Substitutions in a minibinder against a phBC6A51-type homeodomain protein

The starting design was a 68-residue minibinder with two helices, set against a homeodomain phBC6A51-type domain-containing protein from Eubacteriales.

Target sequence: MTPKQERALAALISCPTARAAAKAAGLSESALRRYKKDPEFQAEYRKRCNELLEAACTKAKSALPPAIERLNAIVQDDTQQPREQIAAARAVCEYSLRLNEAVDIEQRLRALEERSRNEQ

Starting design: SKLSASEQIELLEAFFQELEKFVKKLVKIVRKIFDDGFDDDDGTSEVSEIQKDTRRFDRFEEYVFKEL

Co-folded model of the target and the binder:
Amino acid sequence: MTPKQERALAALISCPTARAAAKAAGLSESALRRYKKDPEFQAEYRKRCNELLEAACTKAKSALPPAIERLNAIVQDDTQQPREQIAAARAVCEYSLRLNEAVDIEQRLRALEERSRNEQ
Amino acid sequence: SKLSASEQIELLEAFFQELEKFVKKLVKIVRKIFDDGFDDDDGTSEVSEIQKDTRRFDRFEEYVFKEL
């Protein structure tokens, strides 16, 4: 990719809109649309999106264990009122069930990565 | 932590709700990338949405565990 294309890619990654990205990269919106049609540019954009998505999903997965451990500590703390121990246990169960299908992010990422590889 | 058990539970429930929202939005972005690819001309950057939502969740996570 050319230095101009590299700047355009960086701007698309960091800016909230294509208009803002064109401005940041010093390009017209039509020039940016032309780059978006270039196969090499498309491949680099998809690669960067996948990297950021994978990092975000890893972050989400890493956030769960400490939160669950804190609730389990309340469940097991016999100095707490039984009502509070039961509330903590219910929260663990409720959110485990609600997040079961929504938070298997690694499985969803692997499916996306396999699909991207198969389409190349 | 100076929070009561009830307060900790409420804070952690809010945390799980924000995590659920964050995950559901990431899944939607993944589906959009697969369905529309790069040729979406709506002017919104999928990558910028990922980065913005990740920073928002990071700030909230930091707040939650600081309060605990």

The binder's first helix laid a stripe of hydrophobic side chains along the target's helices, with Ile9, Leu12, Phe16 and Leu19 facing the surface around the target's Leu64, Ala67, Leu71 and Ala88. Its loop and second helix reached the target's Pro16, Tyr45, Leu52 and Lys59. All structures here came from models, and the effects on binding were predicted from those modelled interfaces, not measured.

Each candidate was built on, and compared with, the best design so far, called the parent. Substitutions always name binder residues, and the partners they touched belong to the target.

1. The first candidate was Phe16Tyr+Ile50Arg. Phe16 had lain against the target's Leu64, Ala67, Ile68, Leu71, Tyr95 and Leu99, and Ile50 against Leu52 and Leu53. The predicted effect was strongly negative, and the starting design remained the parent. Tyr16 hydrogen-bonded to the target's Arg98 but left much of the hydrophobic patch, while Arg50 stayed beside the leucines. Both substitutions put polar groups into greasy surroundings, so either could have been costly.

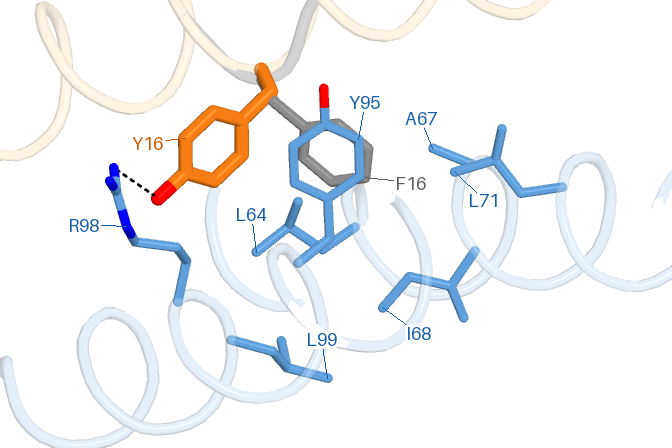
Phe16Tyr near the target's Leu64, Tyr95 and Arg98, with the old side chain gray, the new one orange and target residues blue. In every panel, a dashed line is a polar contact in that particular model; only those that persist from model to model count as bonds in the text.

2. Val27Tyr+Thr54Arg changed two residues that had only grazed the target, at Ala102 and Ala56 respectively. The predicted effect was neutral, so neither was kept. Tyr27 reached the target's Ile105 and Arg108, while Arg54 made little contact. The binder's Val23 lost its packing on Ala102, which may have offset the gain.

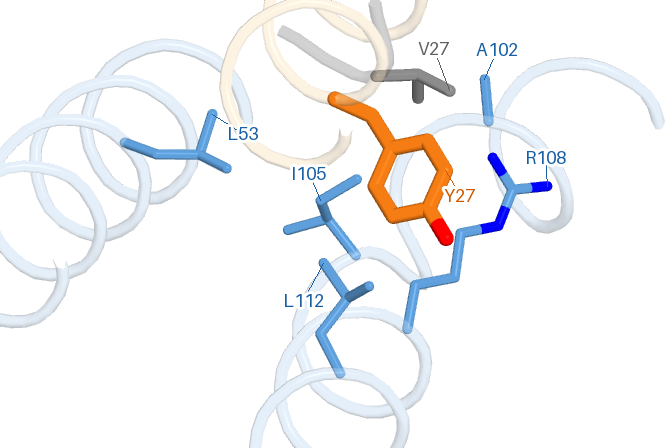
Val27Tyr with the target's Ala102, Ile105 and Arg108.

3. Next came Leu26Ile+Val47Ala. Leu26 had touched the target's Leu53 and Ala56, and Val47 its Ile13, Tyr45, Cys49 and Leu52. The prediction hardly moved, and the parent stayed. Ile26 retained only Leu53; Ala47 retained Ile13 and Tyr45, adding a backbone hydrogen bond to the latter. The lost packing was apparently dispensable or compensated.

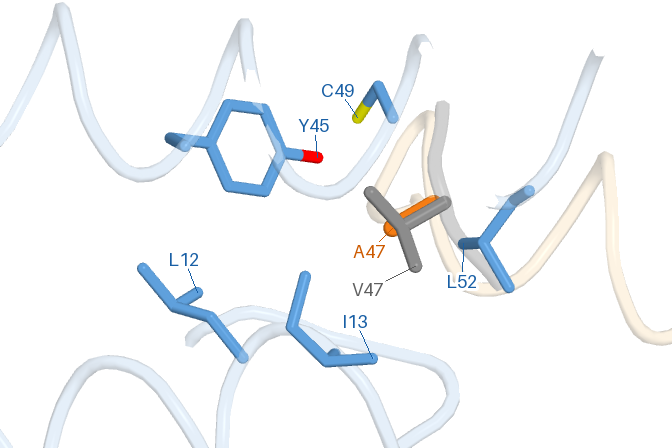
Val47Ala among the target's Ile13, Tyr45, Cys49 and Leu52.

4. In Leu12Phe+Gln51Glu+Leu68Ile, the outgoing Leu12 had packed against the target's Ala67, Arg70 and Leu71, Gln51 against Leu52, and Leu68 against Arg70. This candidate had a negative predicted effect and was dropped. All three replacements kept those partners, and Glu51 added a salt bridge to the target's Arg48. The contacts offered no clear explanation, though a rigid ring may have fitted position 12 less well than leucine.

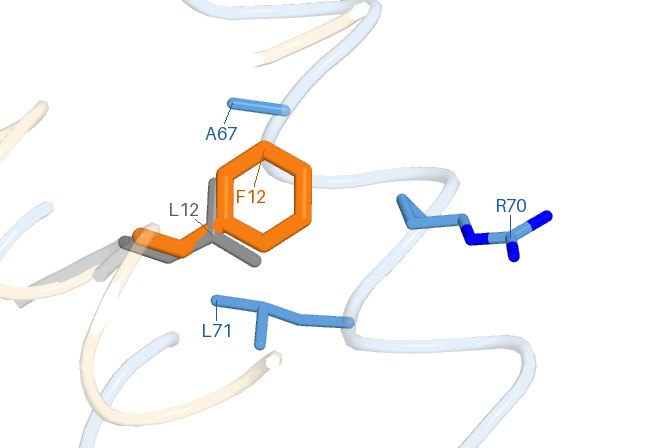
Leu12Phe beside the target's Ala67, Arg70 and Leu71.

5. Glu13Leu+Gln17Glu+Asp58Asn rearranged charges. Glu13 had rested on the target's Ala91 and Tyr95, Gln17 had hydrogen-bonded to Tyr95, and Asp58 had formed a salt bridge with Lys59. With a neutral predicted effect, the parent stood. Leu13 kept the same partners, Glu17 exchanged Tyr95 for a salt bridge with the target's Arg98, and Asn58 nearly let go of Lys59. The gained and lost charge pairs may have cancelled.

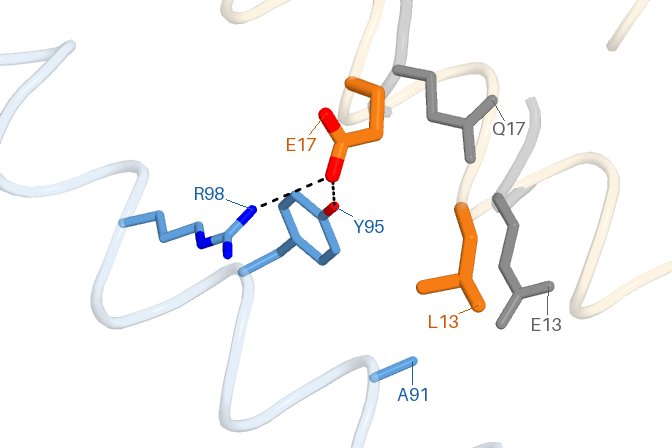
Glu13Leu and Gln17Glu with the target's Ala91, Tyr95 and Arg98.

6. Gln17Ser+Glu46Ala+Glu61Lys replaced the hydrogen-bond partners of the target's Tyr95 and Tyr45 and a salt-bridge partner of its Lys59. The predicted effect was negligible, and nothing was carried forward. All three polar links disappeared, and Lys61 settled against the target's Ala63. Such links probably contributed little here, since water can compete for them.

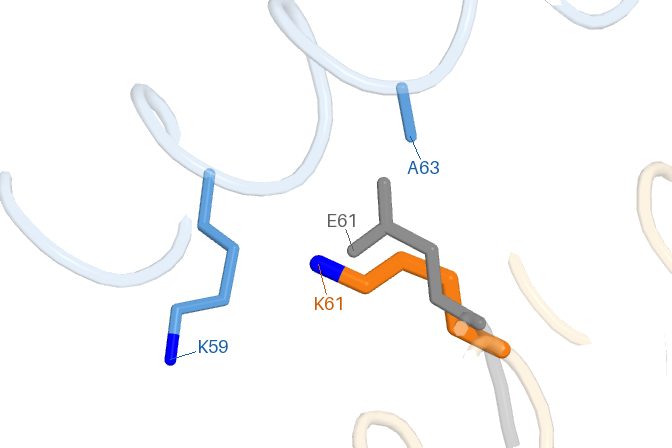
Glu61Lys near the target's Lys59 and Ala63.

7. The candidate Ala5Leu+Glu13Ser+Phe34Tyr altered the first helix at both ends and in between. Ala5 had touched the target's Gln80 and Glu84, Glu13 its Ala91 and Tyr95, and Phe34 its Leu112. A strongly negative predicted effect ruled it out. Leu5 added the target's Ile74, Ser13 lost Ala91, and Tyr34 left Leu112 for Arg46, Ser116 and a hydrogen bond with Asn50. Giving up nonpolar packing at 13 or 34 was a plausible cause.

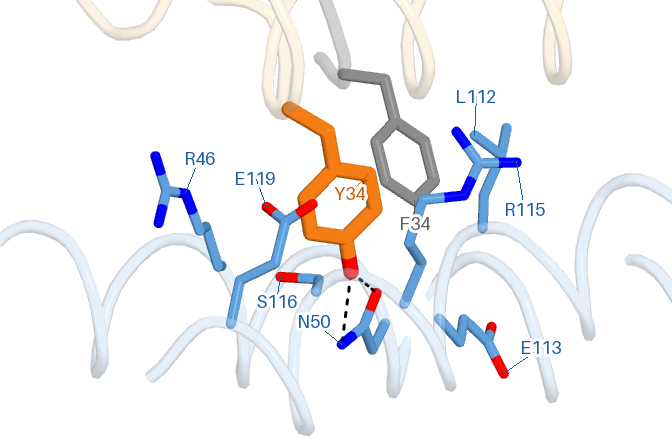
Phe34Tyr with the target's Arg46, Asn50, Leu112 and Ser116.

8. Ala5Val+Phe15Leu+Glu20Asp followed. Ala5 had sat by the target's Gln80 and Glu84, Phe15 on Ala67, and Glu20 on Leu99 while pairing with Arg98. The predicted effect came out neutral, leaving the parent in place. Val5 gained the target's Ile74, whereas the smaller Leu15 and Asp20 scarcely reached their partners. Those contacts seemed expendable, unless the valine made up for them.

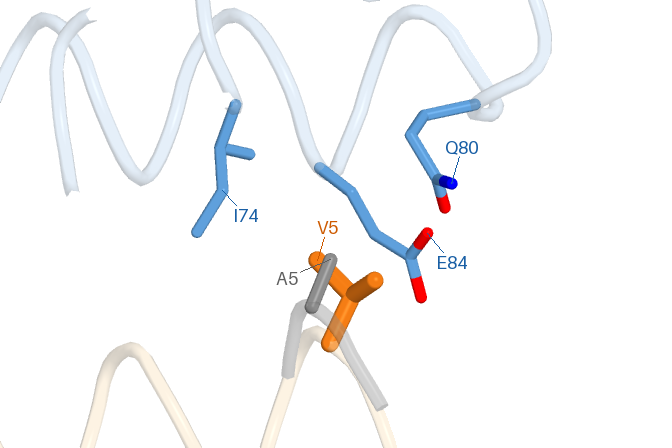
Ala5Val against the target's Ile74, Gln80 and Glu84.

9. Leu12Tyr+Glu20Ser+Leu26Ile replaced the residues that had met the target's Ala67, Arg70 and Leu71, its Arg98 and Leu99, and its Leu53 and Ala56, respectively. The predicted effect was sharply negative, and the candidate was discarded. Tyr12 extended to the target's Tyr95, while the binder's Phe15 and Phe16 lost packing. Ser20 lost the salt bridge and Ile26 lost Ala56, but similar losses had been tolerated earlier, so suspicion fell on crowding by the ring.

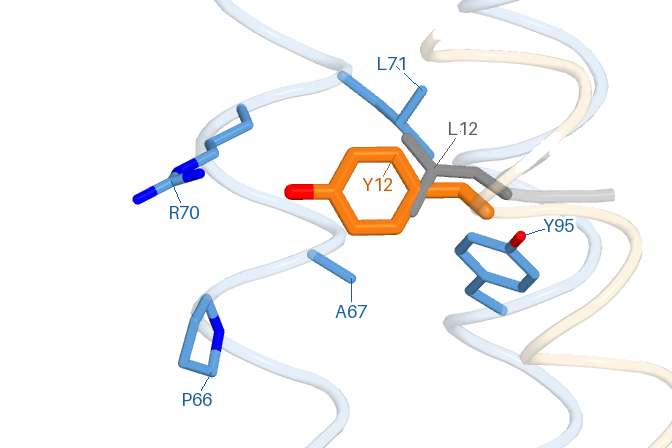
Leu12Tyr amid the target's Ala67, Arg70, Leu71 and Tyr95.

10. Then came Ser6Ala+Phe16Leu+Gln17Asp. Ser6 had hydrogen-bonded to the target's Glu84, Phe16 had covered the patch running from Leu64 to Leu99, and Gln17 had hydrogen-bonded to Tyr95. The predicted effect was positive, and this candidate became the parent. Ala6 gave up its bond, and Leu16 touched just Ala67 and Tyr95. Asp17 held Tyr95 while adding a salt bridge to the target's Arg98. That double engagement, or an easier fit for leucine, may have helped, but the substitutions were not separated.

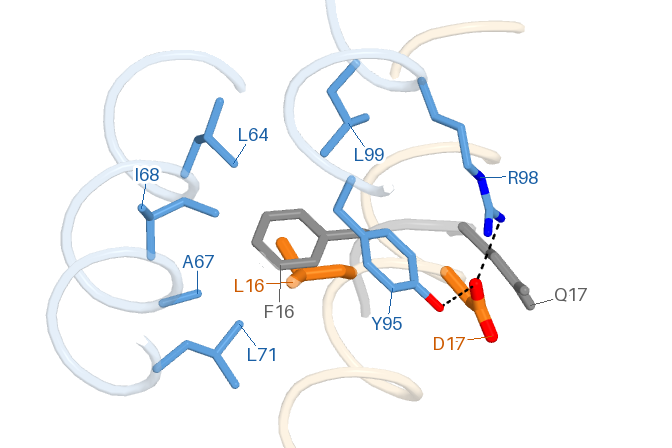
Phe16Leu and Gln17Asp with the target's Ala67, Tyr95 and Arg98.

11. On this parent, Leu16Phe+Phe57Pro+Leu68His was tried. Leu16 had touched the target's Ala67 and Tyr95, Phe57 its Lys59 and Ala63, and Leu68 its Arg70. The predicted effect was strongly negative, and the parent was retained. The complex could not be modelled reliably, so no new contacts could be read. Proline, which lacks a backbone NH, may have disrupted the second helix; phenylalanine at 16 had been accommodated in the starting design.

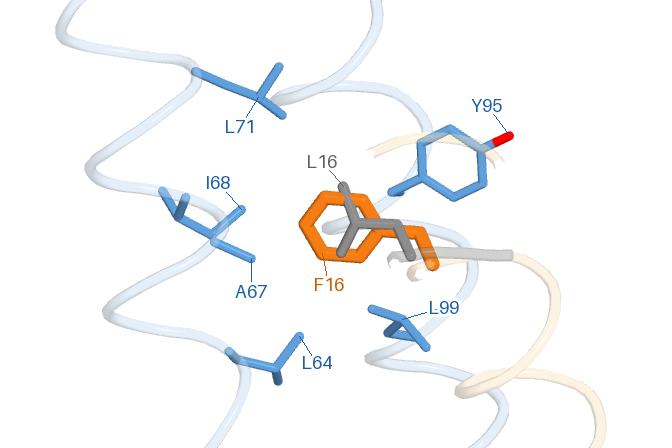
Leu16Phe in the region of the target's Leu64, Ala67, Leu71 and Tyr95.

12. Val23Ile+Phe34Ile introduced two isoleucines. Val23 had contacted the target's Glu101 and Ala102, and Phe34 its Leu112 and Arg115. A positive predicted effect made this the new parent. Ile23 spanned the target's Ala60 and Ala102, and Ile34 lay on Leu109 and Glu113, which the binder's Val30 and Ile33, respectively, also reached. Together, the pair probably seated the first helix more snugly against the target's C-terminal helix.

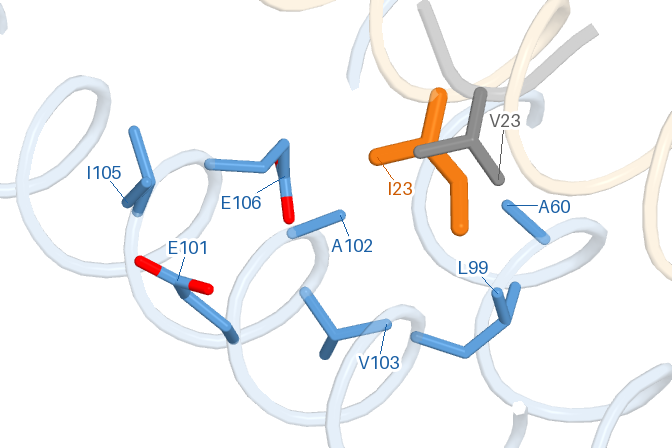
Val23Ile with the target's Ala60, Glu101 and Ala102.

13. In Phe15Tyr+Asp17Glu+Ile34Leu, Phe15 had rested on the target's Ala67, Asp17 had engaged Tyr95 and Arg98, and Ile34 had met Leu109 and Glu113. The predicted effect was neutral, and the parent carried on. Tyr15 added a hydrogen bond to the backbone of the target's Ala63, Glu17 kept both partners, and Leu34 traded Leu109 for Leu112. These conservative swaps apparently preserved the chemistry that mattered.

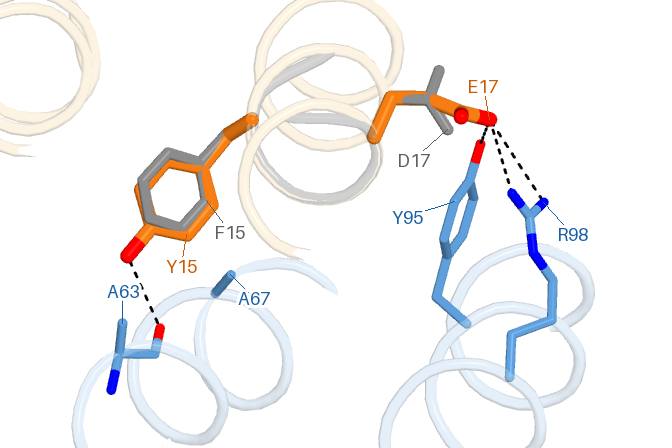
Asp17Glu and Phe15Tyr with the target's Ala63, Ala67, Tyr95 and Arg98.

14. Gln8Thr+Glu13Leu+Asp58Tyr was next. Gln8 had hydrogen-bonded to the target's Arg70, Glu13 had lain on Ala91 and Tyr95, and Asp58 had paired with Lys59. The predicted effect proved negative, so the candidate was set aside. Thr8 and Tyr58 replaced polar links with packing, Leu13 kept its partners, and the binder's Asp17 lost Tyr95. Since Glu13Leu and the loss of Asp58's salt bridge had been tolerated before, Thr8 or the bulk of Tyr58 seemed likelier causes.

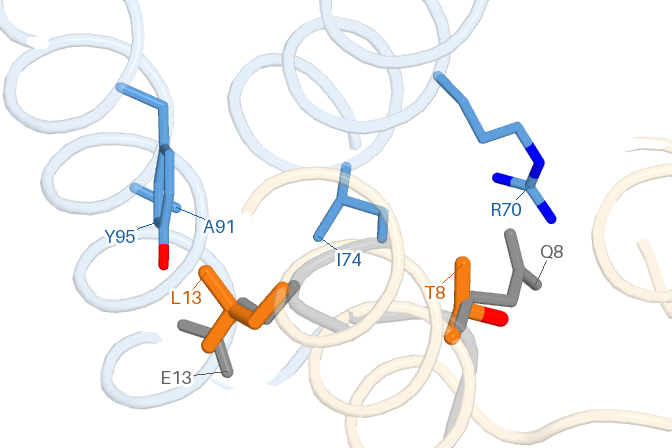
Glu13Leu and Gln8Thr with the target's Arg70, Ile74, Ala91 and Tyr95.

15. Val30Tyr+Ile34Leu+Val47Ala changed residues that had touched the target's Leu53, Leu109 and Arg110, its Leu109 and Glu113, and its Ile13 and Cys49, respectively. No appreciable effect was predicted, and the parent was unchanged. Tyr30 kept only Leu53, Leu34 kept only Glu113, and Ala47 exchanged Cys49 for Tyr45. New packing on the target's Leu53 by the binder's Leu26 and Ile29 may have compensated.

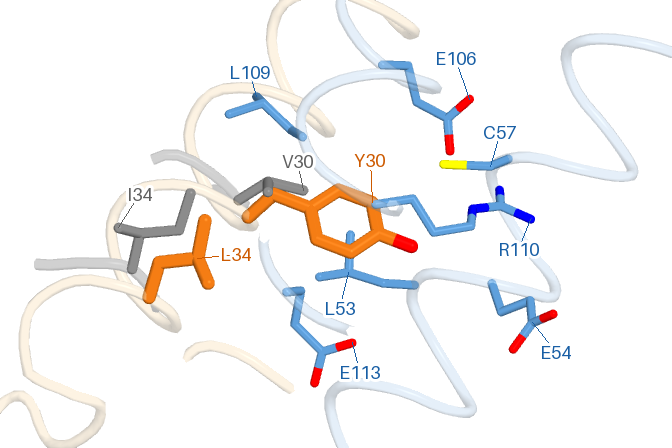
Val30Tyr and Ile34Leu with the target's Leu53, Leu109, Arg110 and Glu113.

16. With Ala5Gly+Leu12Phe+Phe38Tyr, the old partners were the target's Gln80 and Glu84 for Ala5, Ala67, Arg70 and Leu71 for Leu12, and Arg46, Cys49 and Asn50 for Phe38. The predicted effect was heavily negative, and none was adopted. Gly5 made almost no contact, Tyr38 hydrogen-bonded to Asn50, and Phe12 kept its partners while the binder's Ile9 lost Leu71. A ring at 12 was again suspect, although glycine could also have loosened the helix.

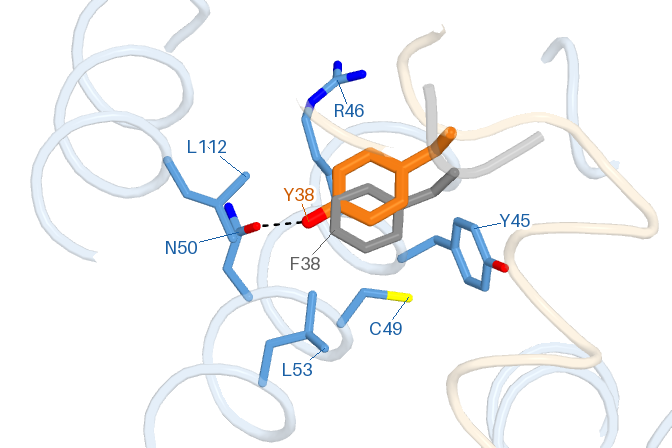
Phe38Tyr beside the target's Arg46, Cys49 and Asn50.

17. Leu16Ile+Ile50Met+Gln51Val replaced the residues packed on the target's Ala67 and Tyr95, on its Leu53, and on its Leu52, respectively. Here the predicted effect was negative, and the parent held. Ile16 added the target's Leu64, Met50 added Leu52 and Ala56, and Val51 kept Leu52. These contacts did not explain the result, though losses at the binder's Leu19, Val27 and Ile33 suggested that the first helix had shifted.

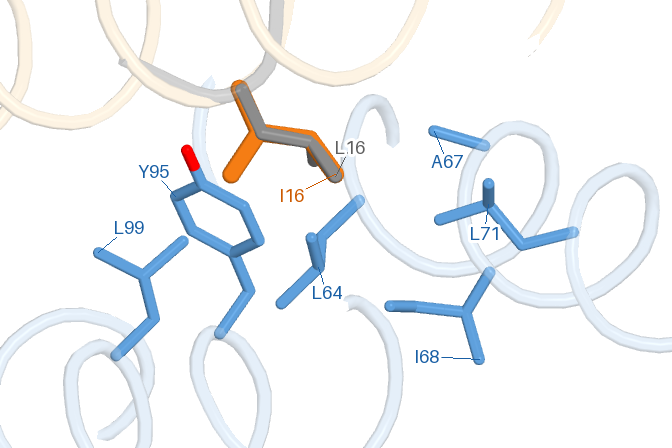
Leu16Ile with the target's Leu64, Ala67 and Tyr95.

The best design overall was candidate 12, carrying Ser6Ala+Phe16Leu+Gln17Asp+Val23Ile+Phe34Ile. It was predicted to bind better than the starting design, and its interface was modelled with confidence.

Final design: SKLSAAEQIELLEAFLDELEKFIKKLVKIVRKIIDDGFDDDDGTSEVSEIQKDTRRFDRFEEYVFKEL

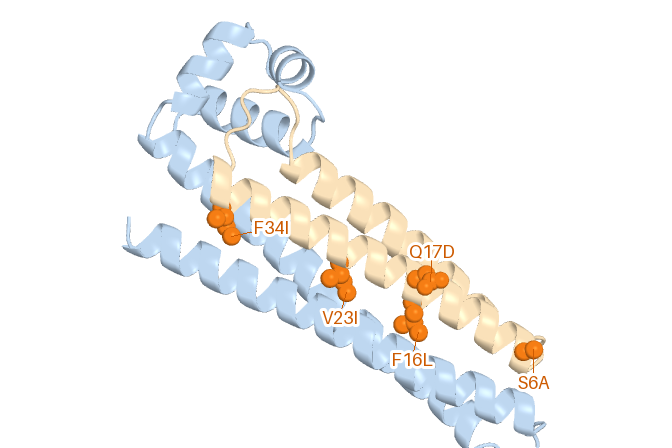
The whole final complex, with the target pale blue, the binder pale orange and side chains that differ from the start as orange spheres.

For this target, the predictions favored a long helix with a mostly aliphatic face. The binder's Ile9, Leu12, Leu16 and Leu19 covered the surface around the target's Leu64, Ala67, Leu71 and Tyr95, and Ile23, Val30 and Ile34 continued the stripe toward its Ala102 and Leu109. Leucine was favored at 12 and 16, isoleucine at 23, and isoleucine or leucine at 34. At 17, an acidic side chain able to reach both the target's Tyr95 and Arg98 suited the site. On the second helix, the predictions favored keeping Ile50, Gln51 and Phe57 against the target's Leu53, Leu52 and Ala63, while positions 46, 47 and 61 were more forgiving.

The predictions argued most consistently against aromatic rings at 12. They also cautioned against tyrosine at 16 or 34, arginine at 50, and glycine or proline within the helices, though each was tried only in combination. Extra contacts or hydrogen bonds were no guarantee of better predicted binding; what this target appeared to want was moderately sized hydrophobic side chains that let the whole helix lie close.